# Mutating an antibody Fv against a Thermoactinomyces DUF488 protein

The target is a DUF488 domain-containing protein from Thermoactinomyces. The binder is an antibody Fv with a heavy chain (HC) and a light chain (LC), each numbered sequentially.

Target: MYTSNFANVQKIIEAGLRPVAISIGLPKMYKGEHEFRLAPTWAMLKMPREEYDRLFLKKLASLDPVQLYQSLGEDAVLLCFEKHNDWCHRRLVAEWFESELGIVVPEFGFDRSETLPYCQCGTKKKDDDSDIQGSLF

Starting design: VH: QVQLQQSGPELVRPGVSVKISCKGSGHTFTLYNMHWVRQSHVKSLEWIGVIYPLDDYANYNQRFKGKATMTVDKSSSTAYLELARLTSEDSAIYYCSRTDLSSSAALAYWGQGTTLTVSS VL: DIMLTQSPLSLPVSLGDQASISCRSSQGLLNRFGNSKLEWYLQKPGQSPKLLIYKASNRASGVPDRFSGSGSGTDFILKISRVEAEDLGVYYCFQSLQTPYTFGGGTKLEIK

Predicted starting complex, target first:
Amino acid sequence: MYTSNFANVQKIIEAGLRPVAISIGLPKMYKGEHEFRLAPTWAMLKMPREEYDRLFLKKLASLDPVQLYQSLGEDAVLLCFEKHNDWCHRRLVAEWFESELGIVVPEFGFDRSETLPYCQCGTKKKDDDSDIQGSLF
Amino acid sequence: QVQLQQSGPELVRPGVSVKISCKGSGHTFTLYNMHWVRQSHVKSLEWIGVIYPLDDYANYNQRFKGKATMTVDKSSSTAYLELARLTSEDSAIYYCSRTDLSSSAALAYWGQGTTLTVSS
Amino acid sequence: DIMLTQSPLSLPVSLGDQASISCRSSQGLLNRFGNSKLEWYLQKPGQSPKLLIYKASNRASGVPDRFSGSGSGTDFILKISRVEAEDLGVYYCFQSLQTPYTFGGGTKLEIK
């Protein structure tokens, strides 16, 4: 299982892997799978990061990671809009699967050493949620 | 059924290197993280590190950096632990251990251990 | 590094007794997903360690129900309700919250 963004869908398919969107919105041309249980809610997109993280962690706590991993499959690549190391819940979902299942969920096309922990992704000081809003497209 | 078969005991002199093997069977090798643990009479159980066969990334306990090198051969489903510049303090039993999805335990399955004796 | 301190170091018992083994962590072991990353292992003489308990309180497959784990935060307990001869050996706690992962010093369960 990997994470990536929608810019890599063709490369993912060429690698024999299966794109699965976990964003709340989709690009117009995206026709692949969507796992809504791993997406943020509409309300969360308007929240500051601290509140967003708290609610997303609560959402994950209500899910069964074993059942979800089995449903998605080992060939799944979980997609959002954000670039590698930008703030995105896909890194938090990856860390959740890694912690709960004892597996690895790397960013597609990157060495592990190039991937920041979720708590360090997109740490720019901002007074708005523009990074979250950008992920919807 | 998951099985981890380790290489046999090693008796060596100080200053050499050894390479211990751990062959996995009964599972998809690249899916699961592989840990290495040593057990000595003096310090009991110590975690050496974990290697991720999917991307070959290794995370070492700082105490073993420069001493231990973990590698994998995906084609043979085998993990390796290499120990360099051996001293009598490296005499121990070395275990490989694998995670398990259903238990979320780090060290769910264990190899039989490989006894290393470094004598002068 | 997270230190795990086990007590007692040696626990002499009679068969059929209840036994309790303590593990204290130098910091909390609860991860951000709500799980205590503490495991218990039994090593019988001449054998590899064997998983007993994961996530502080969950029994591994095939582990008898006389074994129970409890605790959260920094203080954890393994209980054996009725000790049997097959339970003798060295018990280790282990944390998998953060690297380097660490073991407790061990508790030897032995006959009086």

The site has two parts. On the helical side, target Leu57, Leu60, Leu92 and Trp96 offer a hydrophobic patch beside Glu95, Ser99 and Glu100, met mainly by the LC. The HC covers the target loop from Gly102 to Pro106, along with Tyr69, Leu101 and Arg112.

All structures and outcomes here come from computed predictions rather than measurements. Each variant is compared with the parent, the best design so far.

## 1. HC Thr99Leu, LC Asn31His

HC Thr99Leu with LC Asn31His greatly weakens predicted binding. In the parent, HC Thr99 in CDR-H3 rests against target Gly102, and LC Asn31 in CDR-L1 hydrogen-bonds to target Ser99. Both replacements are bulkier and may crowd these contacts, but the variant cannot be placed reliably on the target. The starting design remains the parent.

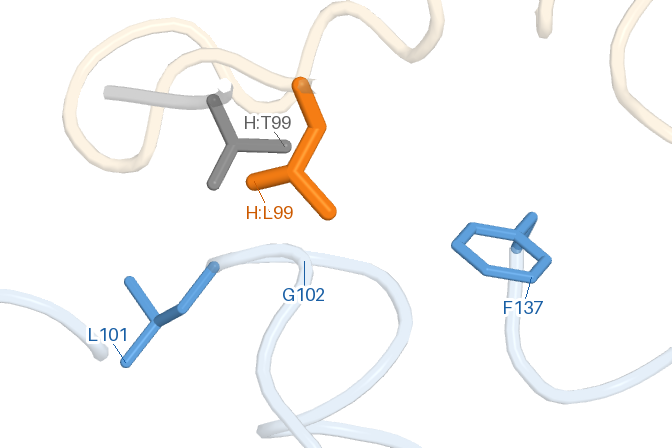
HC Thr99Leu near target Leu101, Gly102 and Phe137, with the old side chain gray, the new one orange and target residues blue. Each close-up shows one of several predicted models, with close polar atoms joined by dashes; the text counts only contacts that most of the models share.

## 2. HC Leu101Lys, LC Lys37Gln

I'd call HC Leu101Lys with LC Lys37Gln a loser for predicted binding, by a wide margin. HC Leu101 in CDR-H3 lies against target Leu101 and Ile103, while LC Lys37 in CDR-L1 donates a hydrogen bond to the target Ser99 backbone. No dependable complex emerges after mutation. Placing a charge among hydrophobic side chains is a plausible cost, though shortening the LC donor could also matter.

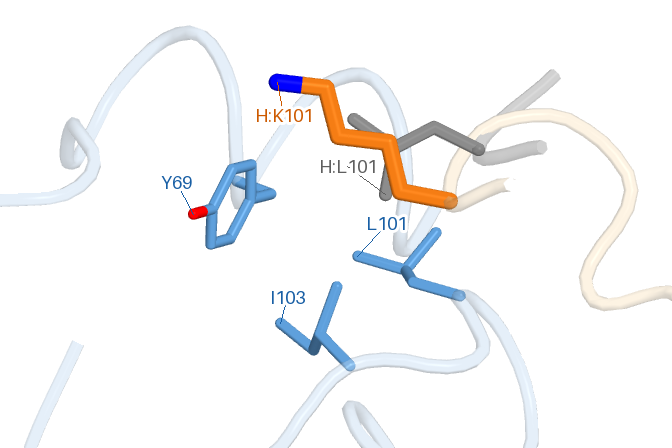
HC Leu101Lys beside target Tyr69, Leu101 and Ile103.

## 3. HC Tyr32His, HC Tyr57Arg

Under HC Tyr32His and Tyr57Arg, predicted affinity moves sharply upward. HC position 32 in CDR-H1 has no consistent target contact before or after. In CDR-H2, HC Arg57 lies against target Arg112 as the tyrosine did, now bringing like charges together, and HC Asn33 loses contact with target Ile103. These contacts do not explain the gain. Both mutations enter the new parent.

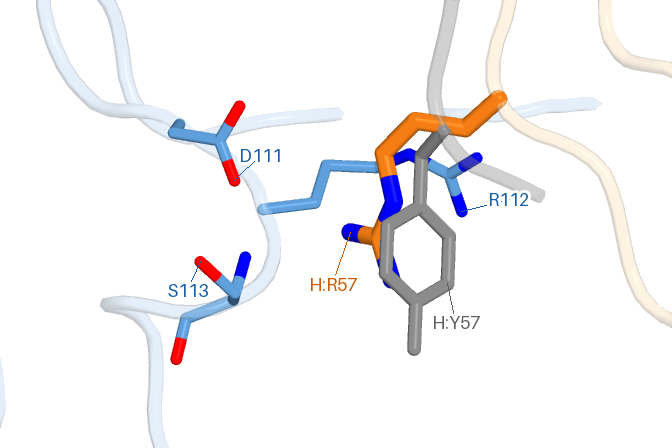
HC Tyr57Arg with target Asp111, Arg112 and Ser113.

## 4. HC Arg57Ser, HC Leu101Asn, LC Asn31Gly

HC Arg57Ser, HC Leu101Asn and LC Asn31Gly together are expected to weaken binding greatly. In the parent, HC Arg57 meets target Arg112, HC Leu101 meets target Tyr69 and Leu101, and LC Asn31 bonds to target Ser99. The variant's position is uncertain, but asparagine offers less hydrophobic surface than leucine, and glycine cannot make a side-chain hydrogen bond. The parent stays.

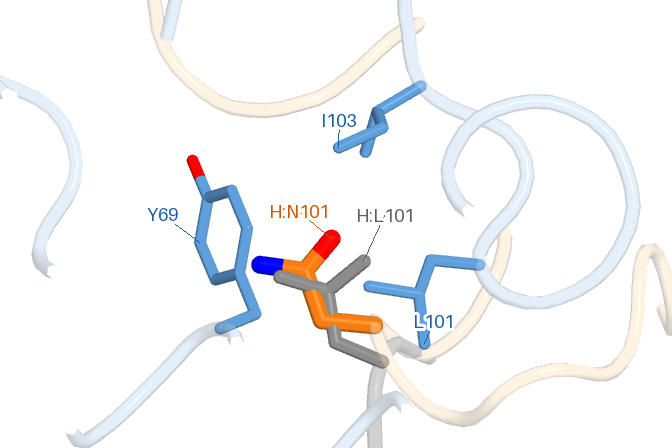
HC Leu101Asn, with the variant overlaid on the parent's pose, near target Tyr69, Leu101 and Ile103.

## 5. HC Tyr52Ser, HC Asp55Gln, HC Ser104Asn

For the HC Tyr52Ser, Asp55Gln and Ser104Asn variant, modelled binding strength shrinks considerably. In CDR-H2, HC Ser52 gives up the tyrosine's contacts with target Val104 and Arg112 and meets Phe137 at the target's C-terminus, which other HC residues also engage. HC Gln55 exchanges a salt bridge with target Arg112 for a bond to its backbone and contact with target Val104 and Pro106.

In CDR-H3, HC Asn104 keeps the serine's hydrogen bond to the target Glu100 backbone, so CDR-H2 seems the likelier source of the loss.

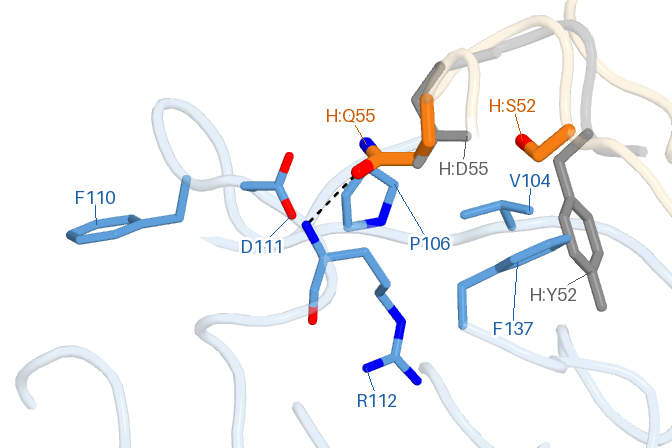
HC Asp55Gln and Tyr52Ser among target Val104, Pro106, Arg112 and Phe137.

## 6. HC Asp55His, LC Arg32Lys

With HC Asp55His and LC Arg32Lys, computed affinity is much diminished versus the parent. LC Lys32 in CDR-L1 preserves the arginine's salt bridge to target Glu95. HC His55 leaves target Arg112 for Tyr2, Val104 and Pro106, hydrogen-bonding to Tyr2 and the Val104 backbone. Meanwhile HC Tyr52 loses target Arg112, and HC Leu54 loses target Val104 and Pro106. In this parent, the new contacts apparently do not repay those losses.

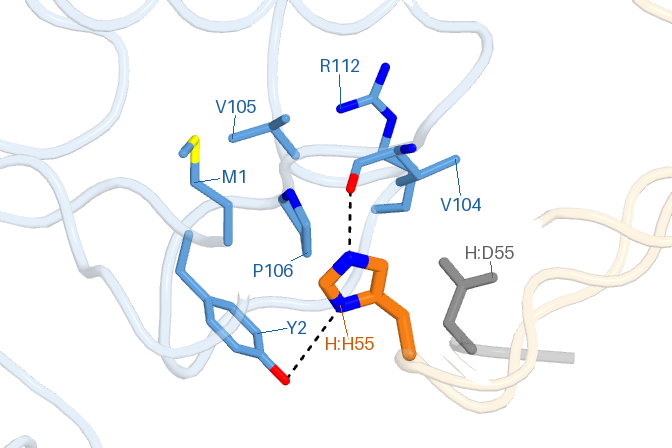
HC Asp55His with target Met1, Tyr2, Val104, Pro106 and Arg112.

## 7. HC Ser104Gly, LC Leu97Tyr

HC Ser104Gly with LC Leu97Tyr markedly weakens modelled binding. HC Gly104 loses the serine's bond to target Glu100 and only grazes that region. LC position 97 in CDR-L3 makes no lasting contact either way. Farther off, target Arg112 loses both its packing with HC Tyr52 and its salt bridge with HC Asp55, so the cost may lie in a wider shift of the interface.

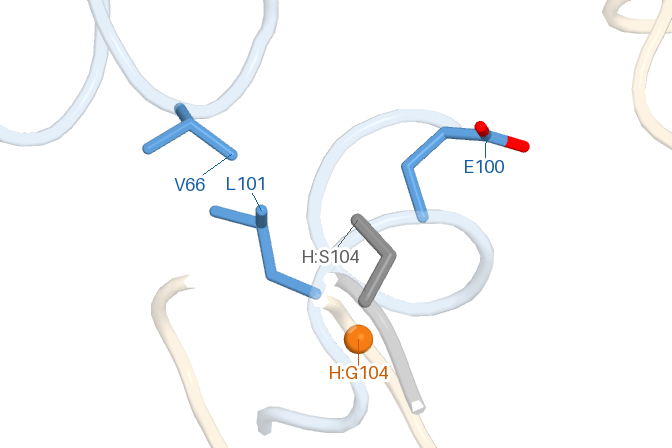
HC Ser104Gly near target Val66, Glu100 and Leu101.

## 8. HC Leu31Val, HC Asp55Tyr, HC Ser104Trp

I'd call the combination of HC Leu31Val, Asp55Tyr and Ser104Trp a heavy loser for predicted binding. The parent residues contact target Glu74 (from CDR-H1), Arg112 and Glu100, respectively. Tyrosine cannot keep the aspartate's salt bridge, and tryptophan may be too bulky for the serine's place. With no trustworthy model of the complex, these remain guesses.

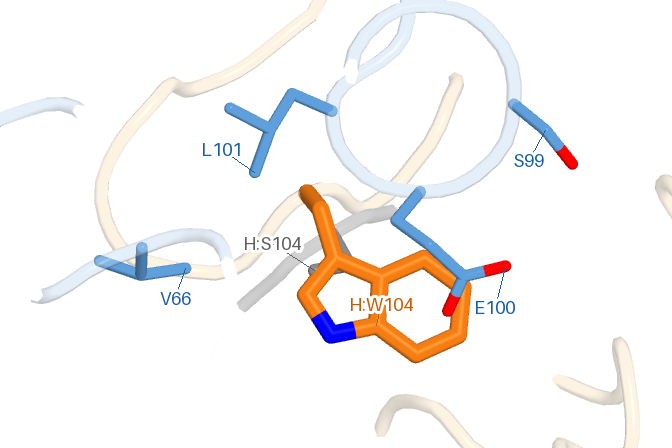
HC Ser104Trp with target Val66, Ser99, Glu100 and Leu101.

## 9. HC Ser104Asn, LC Phe33Asn

Under HC Ser104Asn and LC Phe33Asn, computed affinity moves steeply downward. LC Phe33 in CDR-L1 covers the helical patch, touching target Leu57, Leu60, Leu92, Glu95, Trp96 and Ser99. A small polar amide is a poor substitute there, and the variant finds no convincing placement. Since HC Asn104 keeps its bond to target Glu100 in variant 5, the missing ring is the stronger suspect, although it is not tested alone.

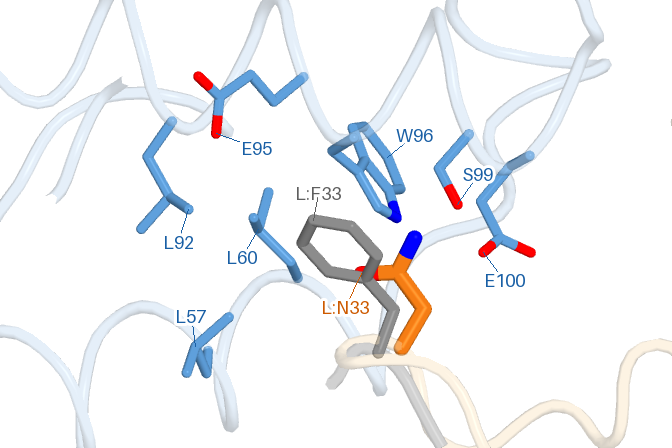
LC Phe33Asn, with the variant overlaid on the parent's pose, among target Leu57, Leu60, Leu92 and Trp96.

## 10. HC Tyr52Phe, HC Asp55Thr

HC Tyr52Phe with Asp55Thr is expected to weaken binding substantially. HC Phe52 keeps target Val104 but trades Arg112 for Leu136, which also meets HC Asn59, LC Thr99 and LC Tyr101. HC Thr55 loses the salt bridge and merely brushes target Val104. As in variant 5, contacts with the target's tail seem poor compensation for a disturbed CDR-H2.

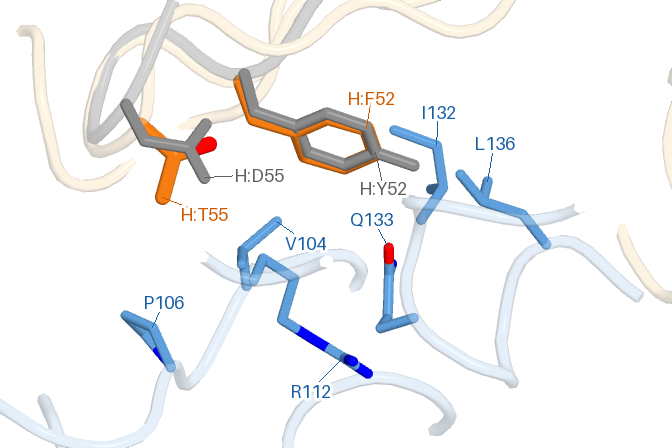
HC Tyr52Phe and Asp55Thr with target Val104, Pro106, Arg112 and Leu136.

## 11. HC Tyr52Asp, HC Arg57Tyr, LC Gln98Thr

For the variant with HC Tyr52Asp, HC Arg57Tyr and LC Gln98Thr, predicted binding strength shrinks greatly. Aspartate replaces the ring that lies against target Val104 and Arg112, while HC Tyr57 undoes half of variant 3. LC Gln98 in CDR-L3 has no stable contact to lose. Either HC mutation could be responsible, but the new arrangement is too uncertain to tell.

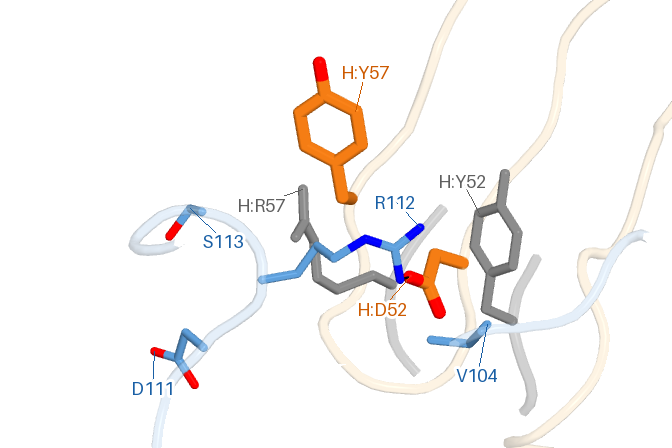
HC Arg57Tyr and Tyr52Asp near target Val104, Asp111, Arg112 and Ser113.

## 12. HC Asp55Glu, LC Asn35Lys, LC Gln98Met

HC Asp55Glu, LC Asn35Lys and LC Gln98Met leave predicted affinity far below the parent's. HC Glu55 touches target Val104 and Arg112 without forming the salt bridge, and HC Tyr52 loses target Arg112. In CDR-L1, LC Lys35 contacts target Glu100 but lacks the asparagine's hydrogen bond. LC position 98 still makes no steady contact. Complementary charges apparently need suitable reach and geometry too.

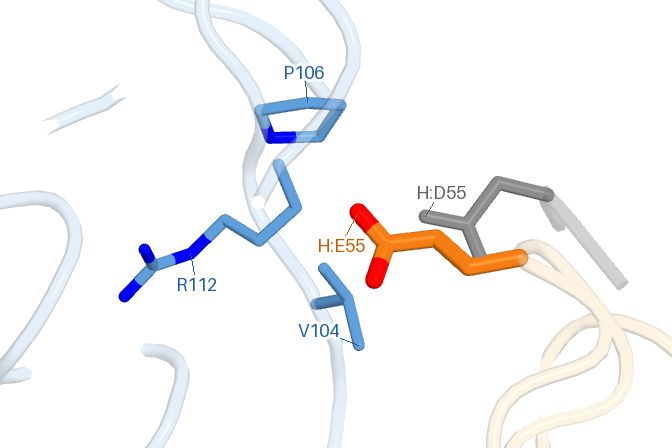
HC Asp55Glu beside target Val104, Pro106 and Arg112.

## 13. HC Ser104Thr, LC Asn35Tyr

HC Ser104Thr with LC Asn35Tyr severely weakens computed binding. Both parent residues hydrogen-bond to target Glu100, the serine to its backbone. An added methyl branch and a large ring may crowd that glutamate, though no reliable structure is available to confirm it. Variant 3 remains the parent.

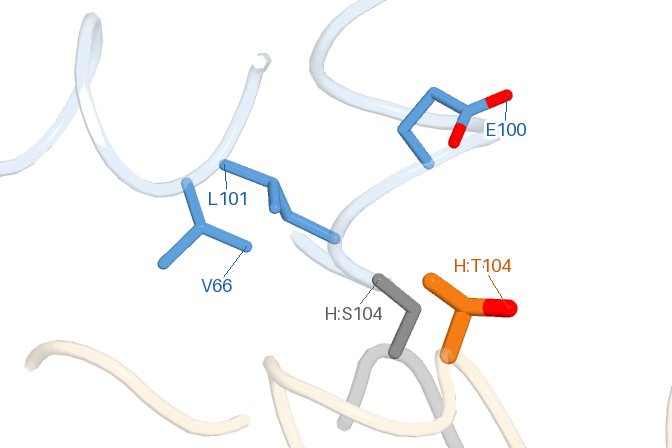
HC Ser104Thr with target Val66, Glu100 and Leu101.

## 14. HC Asp55His, HC Arg57Ile, HC Ser104Gly

I'd call the combination of HC Asp55His, Arg57Ile and Ser104Gly a winner for predicted binding. HC His55 gives up the salt bridge, bonds to the target Met1 backbone and settles against target Tyr2, Val104 and Pro106. HC Ile57 keeps contact with target Arg112 without the like charge, and adds target Val104 and Pro106. HC Gly104 loses its bond to target Glu100. Nearby, HC Tyr52 trades target Arg112 for Ile103, and HC Leu54 releases target Val104 and Pro106.

HC His55 and Gly104 each appear in an earlier losing variant, so context matters. One inference is that isoleucine supplies the packing HC Leu54 gives up, while removing a positive charge that HC Asp55 no longer offsets. All three mutations carry forward.

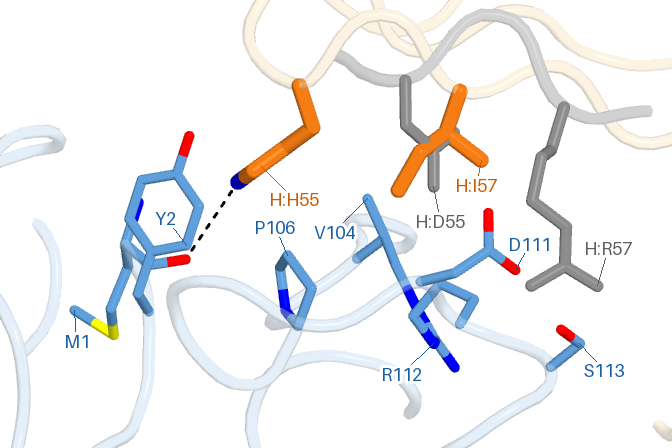
HC Asp55His and Arg57Ile among target Met1, Tyr2, Val104, Pro106 and Arg112.

## 15. HC Leu54Val, HC His55Tyr

Under HC Leu54Val and His55Tyr, modelled affinity moves far downward. HC position 54 only skims the target with either side chain. HC Tyr55 keeps target Val104 and Pro106 and reaches Arg112, but loses Tyr2 and the Met1 bond. HC Ile57 comes away from target Val104 and Pro106, and HC Tyr52 from target Ile103. The larger ring may displace its neighbours, outweighing new CDR-H3 contacts with target Gly102 and Ile103. The parent stays.

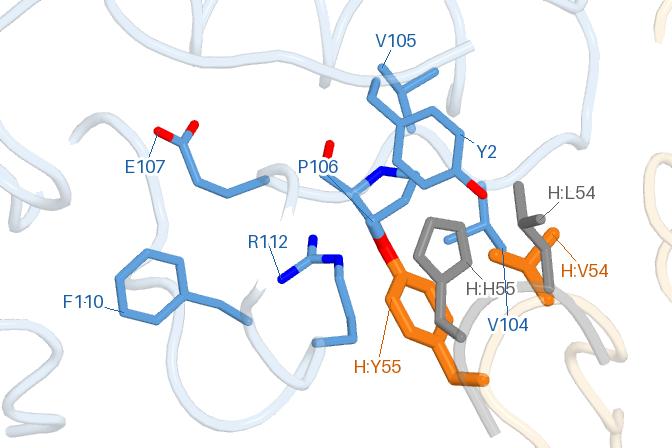
HC His55Tyr and Leu54Val, with the parent overlaid on the new pose, near target Tyr2, Val104, Pro106 and Arg112.

## 16. HC Gly104Lys, LC Arg32Lys

HC Gly104Lys with LC Arg32Lys is expected to improve binding. In this parent, LC Arg32 only grazes target Glu95, and LC Lys32 restores the salt bridge. That may explain the contrast with variant 6, whose parent already has the bridge. HC Lys104, like the glycine, makes only light contact, now with target Val66 and Glu100. HC Leu101 gains target Tyr69, while HC Ile57 loses target Val104. Neither mutation is tested alone, and both are kept.

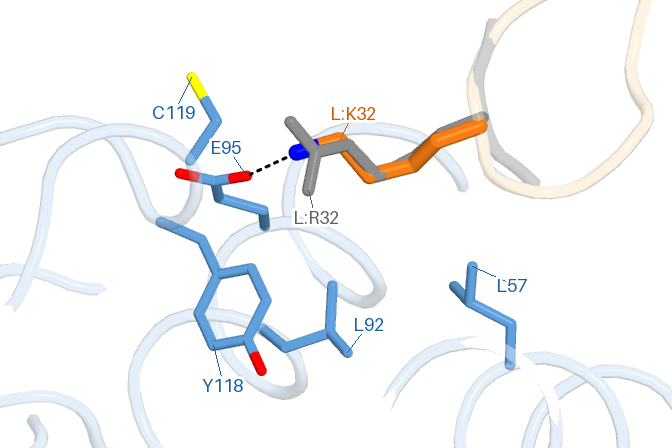
LC Arg32Lys with target Leu57, Leu92, Glu95, Tyr118 and Cys119.

## The final design and what the target wants

Variant 16 is the best overall, with a confidently modelled interface and far better predicted binding than the start. It carries HC Tyr32His, Asp55His, Tyr57Ile and Ser104Lys, plus LC Arg32Lys.

Final design: VH: QVQLQQSGPELVRPGVSVKISCKGSGHTFTLHNMHWVRQSHVKSLEWIGVIYPLHDIANYNQRFKGKATMTVDKSSSTAYLELARLTSEDSAIYYCSRTDLSSKAALAYWGQGTTLTVSS VL: DIMLTQSPLSLPVSLGDQASISCRSSQGLLNKFGNSKLEWYLQKPGQSPKLLIYKASNRASGVPDRFSGSGSGTDFILKISRVEAEDLGVYYCFQSLQTPYTFGGGTKLEIK

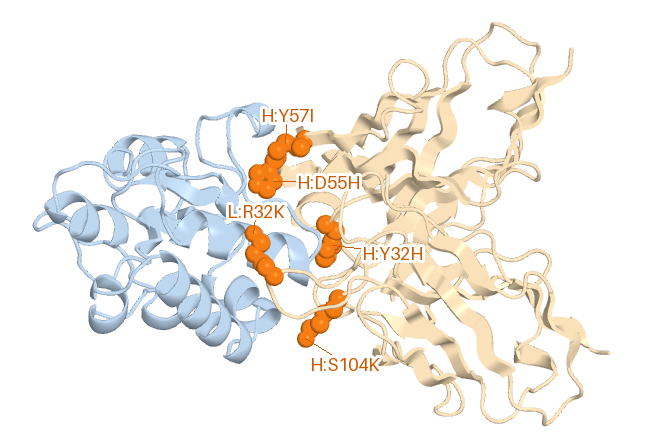
The final complex, with the target pale blue, the binder pale orange and side chains that differ from the start as orange spheres.

On the helical side, the predictions favor an aromatic LC Phe33 against target Leu57, Leu92 and Trp96, surrounded by polar partners. LC Lys32 and Lys55 pair with target Glu95 and Glu100, respectively. LC Asn31 and Lys37 hydrogen-bond to target Ser99, and LC Asn35 to target Glu100.

Around the loop, they favor mostly hydrophobic and aromatic packing: HC Leu101 on target Tyr69 and Leu101, HC Tyr52 on target Ile103 and Val104, and HC His55 together with Ile57 around target Pro106. HC Asn33 and His55 add hydrogen bonds to the target backbone. HC position 104 can do without its hydrogen bond in a suitable background.

The predictions discourage polar replacements for LC Phe33, HC Leu101 or HC Tyr52, larger residues at LC Asn31 or Asn35, and trading loop contacts for the target's tail. Every variant combines mutations, so these preferences are inferences, and a mutation from a losing variant can deserve another try with different neighbours.